Side-chain swaps in a minibinder against the phosphatase YihX

The target was the alpha-D-glucose-1-phosphate phosphatase YihX from Corynebacterium.

Target sequence: MKYLFDLYGVLLKTQTDQALRNLEEVLGCGPELWPVYWQFRGDFDAGRVSEEEYWELVRAKLDLPTFDVVKAIEVDYAGWLEEDPEMVERVKSIKPKGLLSNIPAGLARRVLEKHTWLQEFDSIAMSCDIGVEKPNSKAYEIALEMLGATPEETLFFDDNEANVNAARELGIQAVLFTGIEDLK

The site was a largely helical surface. It included nonpolar side chains such as Leu20, Pro31, Trp34, Pro35, Val36 and Trp38, charged ones such as Asp17, Arg21, Glu24 and Lys61, and a mostly polar stretch from Asp159 to Asn165.

The starting minibinder, 68 residues long: SESYDERKEELDELFDDTLEAVKEKDPEKLEEVVKRIEELGEKYPGGSNREYRYFYRALLELLEKFDV

The two are predicted to dock like this:
Amino acid sequence: MKYLFDLYGVLLKTQTDQALRNLEEVLGCGPELWPVYWQFRGDFDAGRVSEEEYWELVRAKLDLPTFDVVKAIEVDYAGWLEEDPEMVERVKSIKPKGLLSNIPAGLARRVLEKHTWLQEFDSIAMSCDIGVEKPNSKAYEIALEMLGATPEETLFFDDNEANVNAARELGIQAVLFTGIEDLK
Amino acid sequence: SESYDERKEELDELFDDTLEAVKEKDPEKLEEVVKRIEELGEKYPGGSNREYRYFYRALLELLEKFDV
């Protein structure tokens, strides 16, 4: 049995309420940010647009005045850096294990520098590196090839239902992750 | 995968219509997008898509601000 892990919501935490408000403040907008943030995020995660292009798409869609893009990048990424220490400890004994993450290049660099335990993974498939994001079937195919695994011998953990369903369609044993107890 | 593509299209359209309703501050458009979000939740019960969770939470906060 080979293991494939999502990053966010499994090994790293997702944005807190405060992280959401901090970014709204930098952009000078409110909750209307979030549909737009996610609408363009797939392209950003897959490396199809740059950091500068991503924030201009957001700005233009919301019809905002110019804002401090360098600060927006910094504040955005800051909300995605905290690990789940129990899960990180739990996966240390698991081998072979791979990562499959939707993550933009600038954040990926920061995560890899901060979280050196990722170096112990047998494969690391990040959307910015492979050019395609979950739930596109190609993302799983590439991740499986990198791990040297067949779908049927692979146990996949992701907290996103669409990603789990896409993996199951390919014959992967996918688990909708709700917490550490899913790793018995 | 057709189910995923249909869901993505519905979410994108709803995002655009919600943005328009919020920017115009039109109570009738806001009421309509709220209804569509509720219907979408019923259509995809038990779904906790990350994009949907963030969108739904942000929309509820916005609607509370405008007392809708």

All structures and binding effects described here were computed, and none was measured. Each mutant carried several swaps and was compared with the template, meaning the best design up to that point. The first template was the starting sequence, which could not be placed reliably on the target.

The swaps D16G, R50Y and Y54E together lowered predicted affinity. Neither the template nor this mutant had a dependable binding mode, so contacts could not explain the result. Glycine tends to weaken helices and may have done so in helix 1. The starting design was kept.

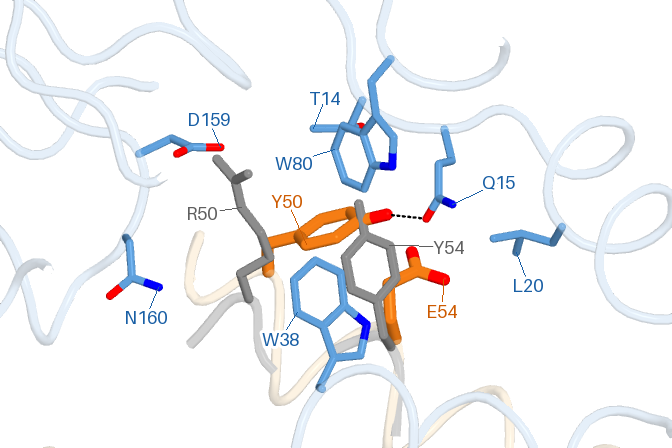
R50Y and Y54E, with old side chains in gray, new ones in orange, and target residues including Gln15, Trp38 and Asp159 in blue. These views use one predicted model apiece and draw its polar contacts as dashes; the discussion ignores those that don't recur across predictions.

A mutant with D16Q and R53N scored below the template. It replaced a charge in helix 1 and another in helix 3 with neutral amides. Its position on the target remained uncertain, leaving the cause unclear, and both swaps were dropped.

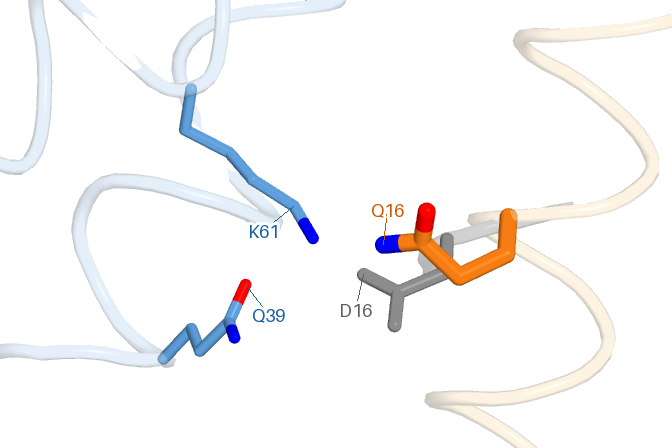
D16Q beside target Gln39 and Lys61.

With S48L and E61R, predicted affinity rose. The binder now took up a well-defined position. On helix 3, Arg61 formed a salt bridge with target Glu24 and rested against target Pro31 and Arg21, despite sharing the latter's positive charge. Leu48, in the preceding loop, only grazed target Glu161. Replacing an acid with a base near Glu24 was the likelier source of the gain, although the swaps were not tested separately. This mutant became the template.

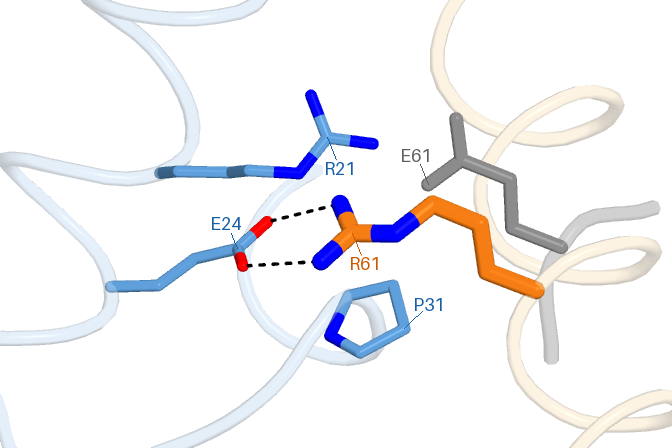
E61R with target Arg21, Glu24 and Pro31.

The pair L19Y and R50I was predicted to be severely damaging. Binder Arg50 had lain against target Thr14 and Trp38 while forming a salt bridge with Asp159, whereas Leu19 had only brushed target Glu32, Lys61 and Leu62. The mutant lost its defined placement and was discarded. Isoleucine has neither the reach nor the charge of arginine, which probably mattered, though the bulkier Tyr19 may have contributed.

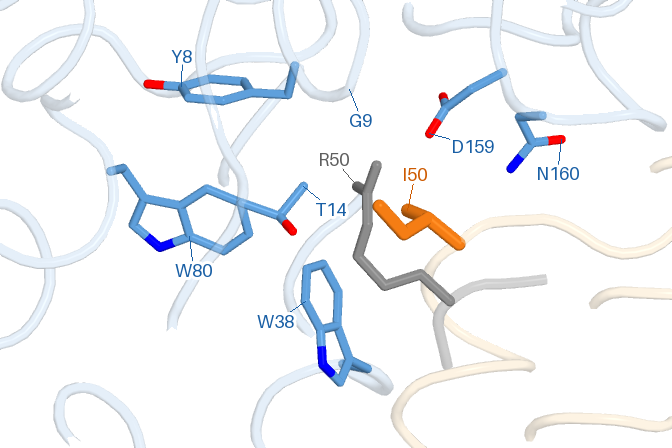
R50I among target Thr14, Trp38, Trp80 and Asp159.

Predicted affinity fell with L19V and E51P. In the template, Glu51 had leaned on target Trp38 and Leu19 had made only glancing contacts; the mutant had no reliable interface. Proline lacks a backbone amide hydrogen and restricts backbone shape, so it may have disturbed the beginning of helix 3. The template stayed as it was.

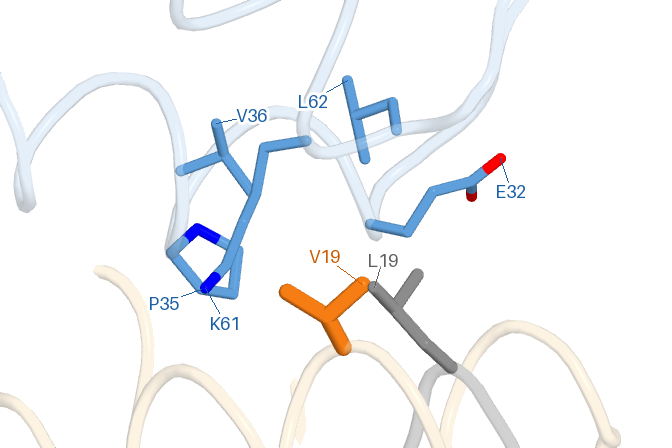
L19V near target Glu32, Val36, Lys61 and Leu62.

Combining L19F with R61K was predicted to destabilize the complex. The binding mode became uncertain, and the mutant was set aside. Lysine preserved the charge that binder Arg61 had offered target Glu24, so the longer reach and broader hydrogen-bonding group of arginine may have mattered. Alternatively, phenylalanine may have fitted poorly where Leu19 had just reached the target.

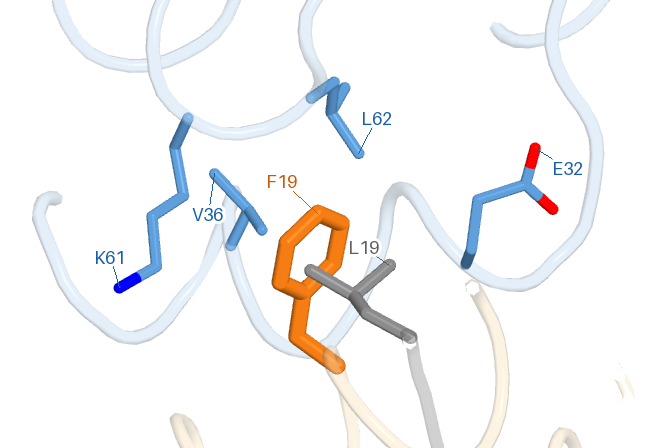
L19F facing target Glu32, Val36, Lys61 and Leu62.

For G46N, F55Q and K65M, the predicted effect was negative. Binder Phe55 had covered target Pro35, while Gly46 and Lys65 had made marginal contact with target Glu161 and Pro31, respectively. The mutant could not be positioned with confidence and was not kept. Aromatic rings pair well with proline rings, making the polar glutamine at position 55 a reasonable suspect.

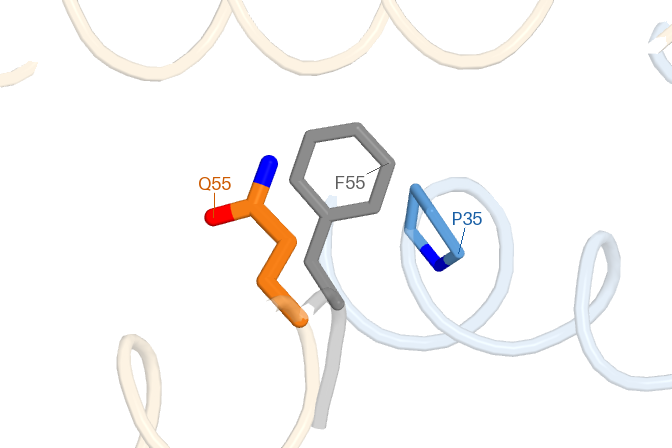
F55Q next to target Pro35.

The related mutant F15M, G46N and F55Q scored below the template. Binder Phe15 and Phe55 had both rested on target Pro35, from helices 1 and 3, and with both rings gone no clear binding mode remained. The mutant was dropped, but because it shared G46N and F55Q with the preceding one, it revealed little about F15M itself.

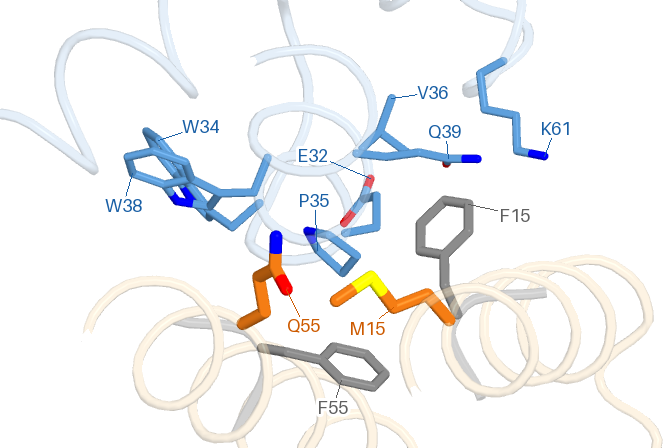
F15M and F55Q around target Trp34, Pro35, Val36 and Trp38.

Swapping in K8H and L62Q lowered predicted affinity. Binder Lys8 had scarcely reached target Gln39, but the binder's Leu62 had made a nonpolar contact with target Pro31. The mutant's placement was unreliable, perhaps because glutamine was a poorer partner for that proline. Neither swap was retained.

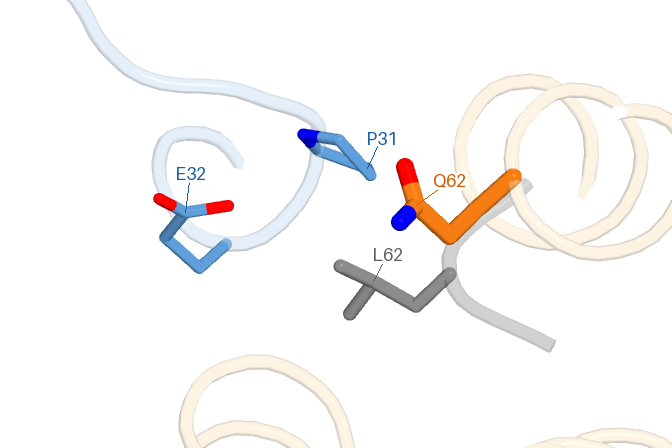
L62Q beside target Pro31 and Glu32.

Predicted affinity fell sharply with F15Y, E51M and Y54W. Binder Tyr54 had nestled against target Leu20, Trp34 and Trp38 and hydrogen-bonded to Gln15, while Phe15 and Glu51 had met target Pro35 and Trp38, respectively. The mutant had no dependable interface and was rejected. Tryptophan is larger than tyrosine and lacks its hydroxyl, so a poor fit at position 54 was plausible, though the other swaps could have shared the blame.

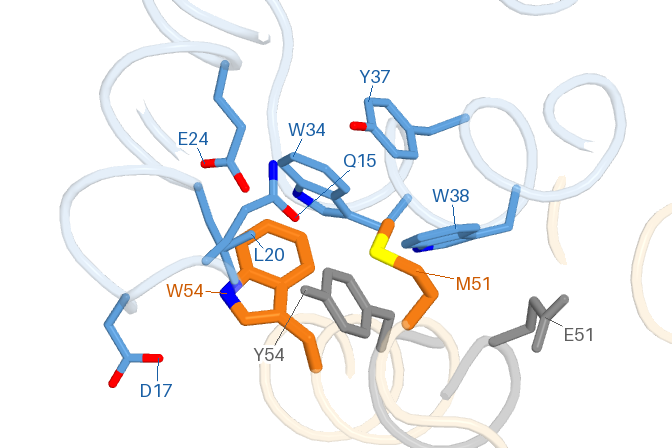
Y54W and E51M, overlaid on the template's pose, with target Gln15, Leu20, Trp34 and Trp38.

Y54H with L62I was predicted to be damaging. Histidine offered less nonpolar surface than Tyr54 had presented to target Leu20, Trp34 and Trp38, and isoleucine changed the shape of the side chain that had met target Pro31. Either could have explained the loss of a defined binding mode. The template was unchanged.

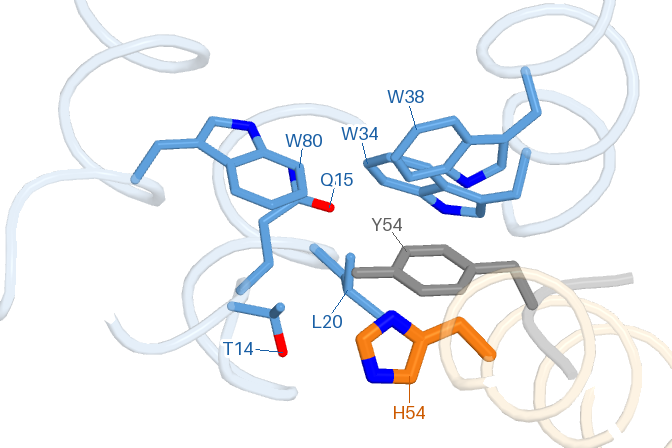
Y54H among target Gln15, Leu20, Trp34 and Trp38.

The mutant carrying K8I and E51D scored below the template. Binder Lys8 had made little contact with target Gln39, while Glu51 had lain along target Trp38. Aspartate keeps the charge but is shorter and less favorable in helices, which may be why the mutant could not be placed reliably. It was not carried forward.

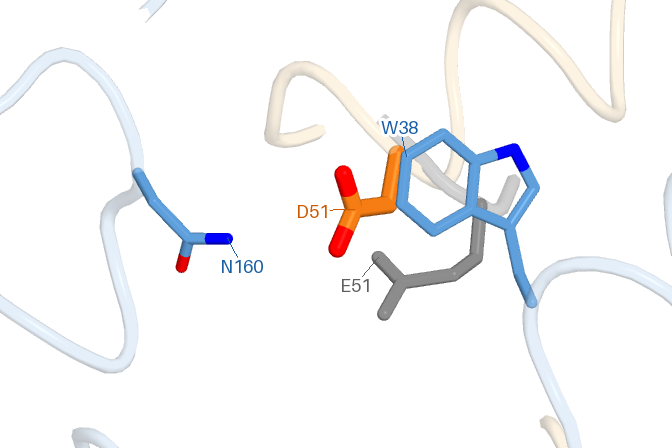
E51D near target Trp38 and Asn160.

Together, F55Q and R61E were predicted to destabilize the complex. They removed the ring from target Pro35 and returned an acid to the position that had paired with target Glu24. The binder's position became uncertain again, consistent with lost packing and charge repulsion, so Phe55 and Arg61 stayed.

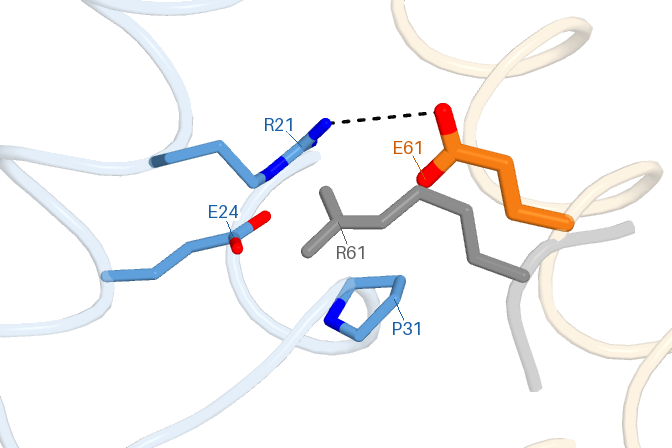
R61E with target Arg21, Glu24 and Pro31.

With Y4M, F15M and G47H, predicted affinity rose greatly. Whereas Phe15 had rested on target Pro35, Met15 also reached target Val36, Gln39 and Lys61. Met4 preserved the contact of Tyr4 with target Ala162. His47 gave up the backbone hydrogen bond from Gly47 to target Glu161 and only skimmed that residue and Asn165. Farther along helix 1, Val22 gained contact with target Glu32, and Lys23 formed a salt bridge with target Asp63.

The flexible methionine may have let helix 1 settle more closely against the target. It was never tested alone, however, and it had not been enough to improve the earlier mutant containing G46N and F55Q. All three swaps entered the new template.

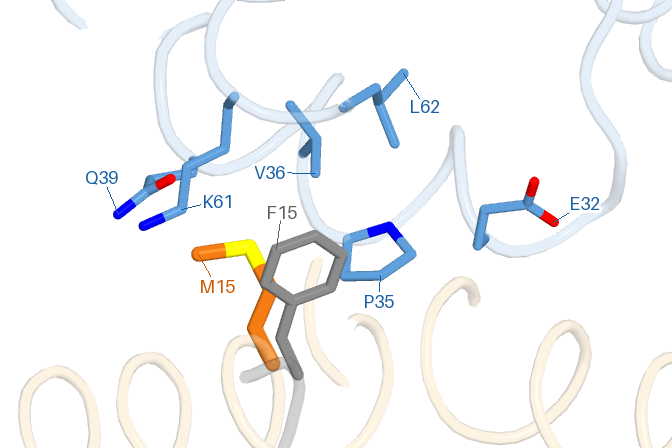
F15M among target Pro35, Val36, Gln39 and Lys61.

D12L, L19V and G46N were predicted to be tolerated, with essentially no net change. Leu12 sat against target Gln39, which Asp12 had hardly reached. Val19 met target Leu62 in place of the contacts Leu19 now made with target Glu32, Val36 and Lys61. Asn46 retained the hydrogen bond of Gly46 to target Asn165, as a backbone interaction can survive a change of side chain. Gains and losses may have cancelled, and the template was kept.

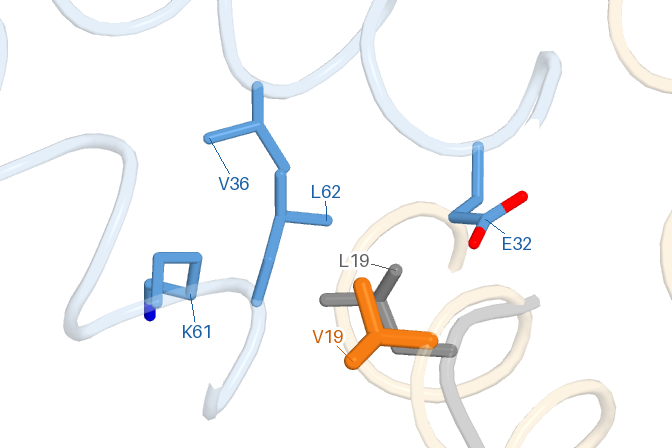
L19V beside target Glu32, Val36, Lys61 and Leu62.

The predicted effect of D12N, M15F and R61E was strongly negative. Glu61 still touched target Pro31, but faced target Glu24 with a like charge where Arg61 had made a salt bridge. Phe15 contacted target Pro35 and Gln39 without the reach of methionine to Val36 and Lys61, and binder Tyr54 lost contact with target Leu20. Asn12, like Asp12, merely grazed target Gln39. The two reversions therefore seemed the likeliest causes, and the mutant was discarded.

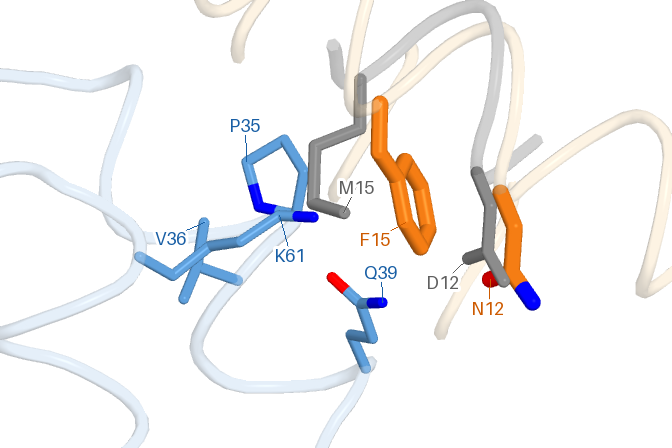
M15F and D12N with target Pro35, Val36, Gln39 and Lys61.

A mutant bearing D16W, V22R and G46Q scored far below the template. Binder Asp16 had formed a salt bridge with target Lys61, Val22 had rested on target Glu32, and the Gly46 backbone had bonded to target Asn165. No reliable interface remained, possibly because helix 1 lost a charge pair while taking on two bulky side chains. None of these swaps was adopted.

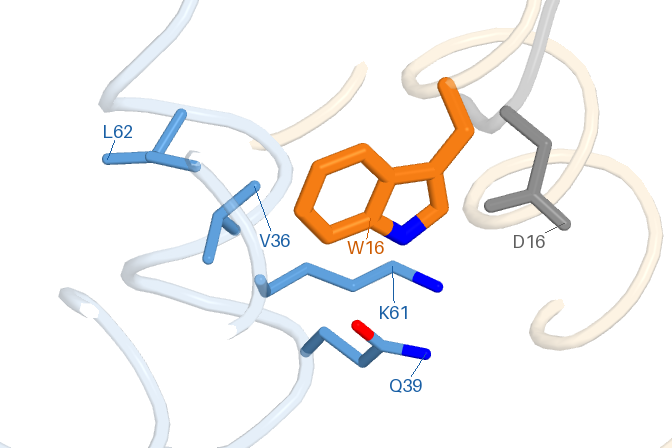
D16W, overlaid on the template's pose, near target Val36, Gln39, Lys61 and Leu62.

P45A with F55Q was predicted to destabilize the complex greatly. Binder Pro45 had made only slight contact with target Glu161, whereas Phe55 had covered target Pro35, and the mutant had no well-defined placement. Every mutant containing F55Q had scored below its template, which suggested a need for the ring, although removing Pro45 may also have loosened the loop. The template was retained.

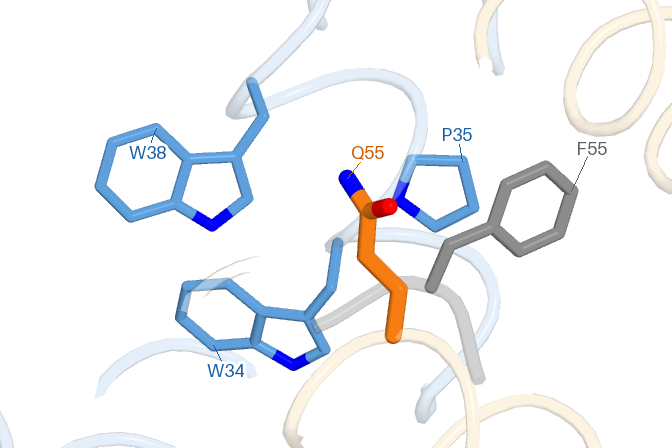
F55Q beside target Trp34, Pro35 and Trp38.

The best design overall thus carried Y4M, F15M, G47H, S48L and E61R. Its predicted affinity was far above that of the starting design, and its interface was modelled with confidence.

Final sequence: SESMDERKEELDELMDDTLEAVKEKDPEKLEEVVKRIEELGEKYPGHLNREYRYFYRALLRLLEKFDV

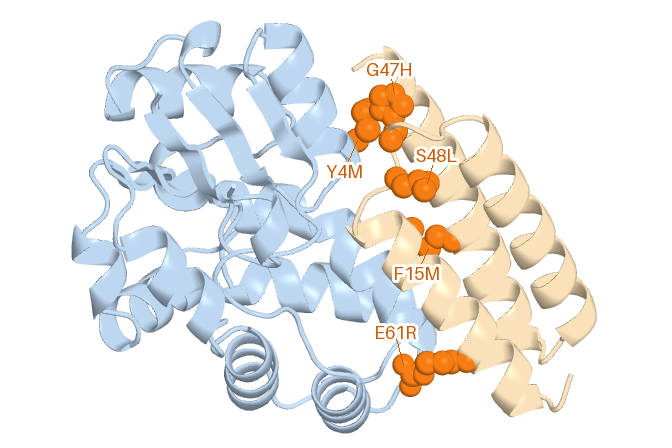
The whole final complex, with the target in pale blue, the binder in pale orange and side chains that differ from the start as orange spheres.

Against this target, the predictions favored two helices covering the nonpolar surface from Pro31 to Trp38, bordered by complementary charges. On binder helix 3, they favored tyrosine at position 54, reaching target Leu20, Trp34, Trp38 and Gln15, and glutamate at 51, long enough to lie on Trp38. Nonpolar partners suited the target's prolines, with Phe55 on Pro35 and binder Ala58 and Leu62 on Pro31. Arginines at 50, 53, 57 and 61 paired with target Asp159, Glu161, Asp17 and Glu24, respectively.

On helix 1, the favored arrangement was a flexible methionine at 15, aliphatic side chains at 19 and 22, and Asp16 and Lys23 opposite target Lys61 and Asp63. The loop contributed through its backbone, with binder Gly46 and Leu48 hydrogen-bonding to target Asn165 and Glu161. Although swaps were only tested in groups, the predictions argued against an acid at binder position 61, glutamine at 55 or 62, replacing Tyr54, losing the charge at 16 or 50, and introducing glycine or proline into the contacting helices.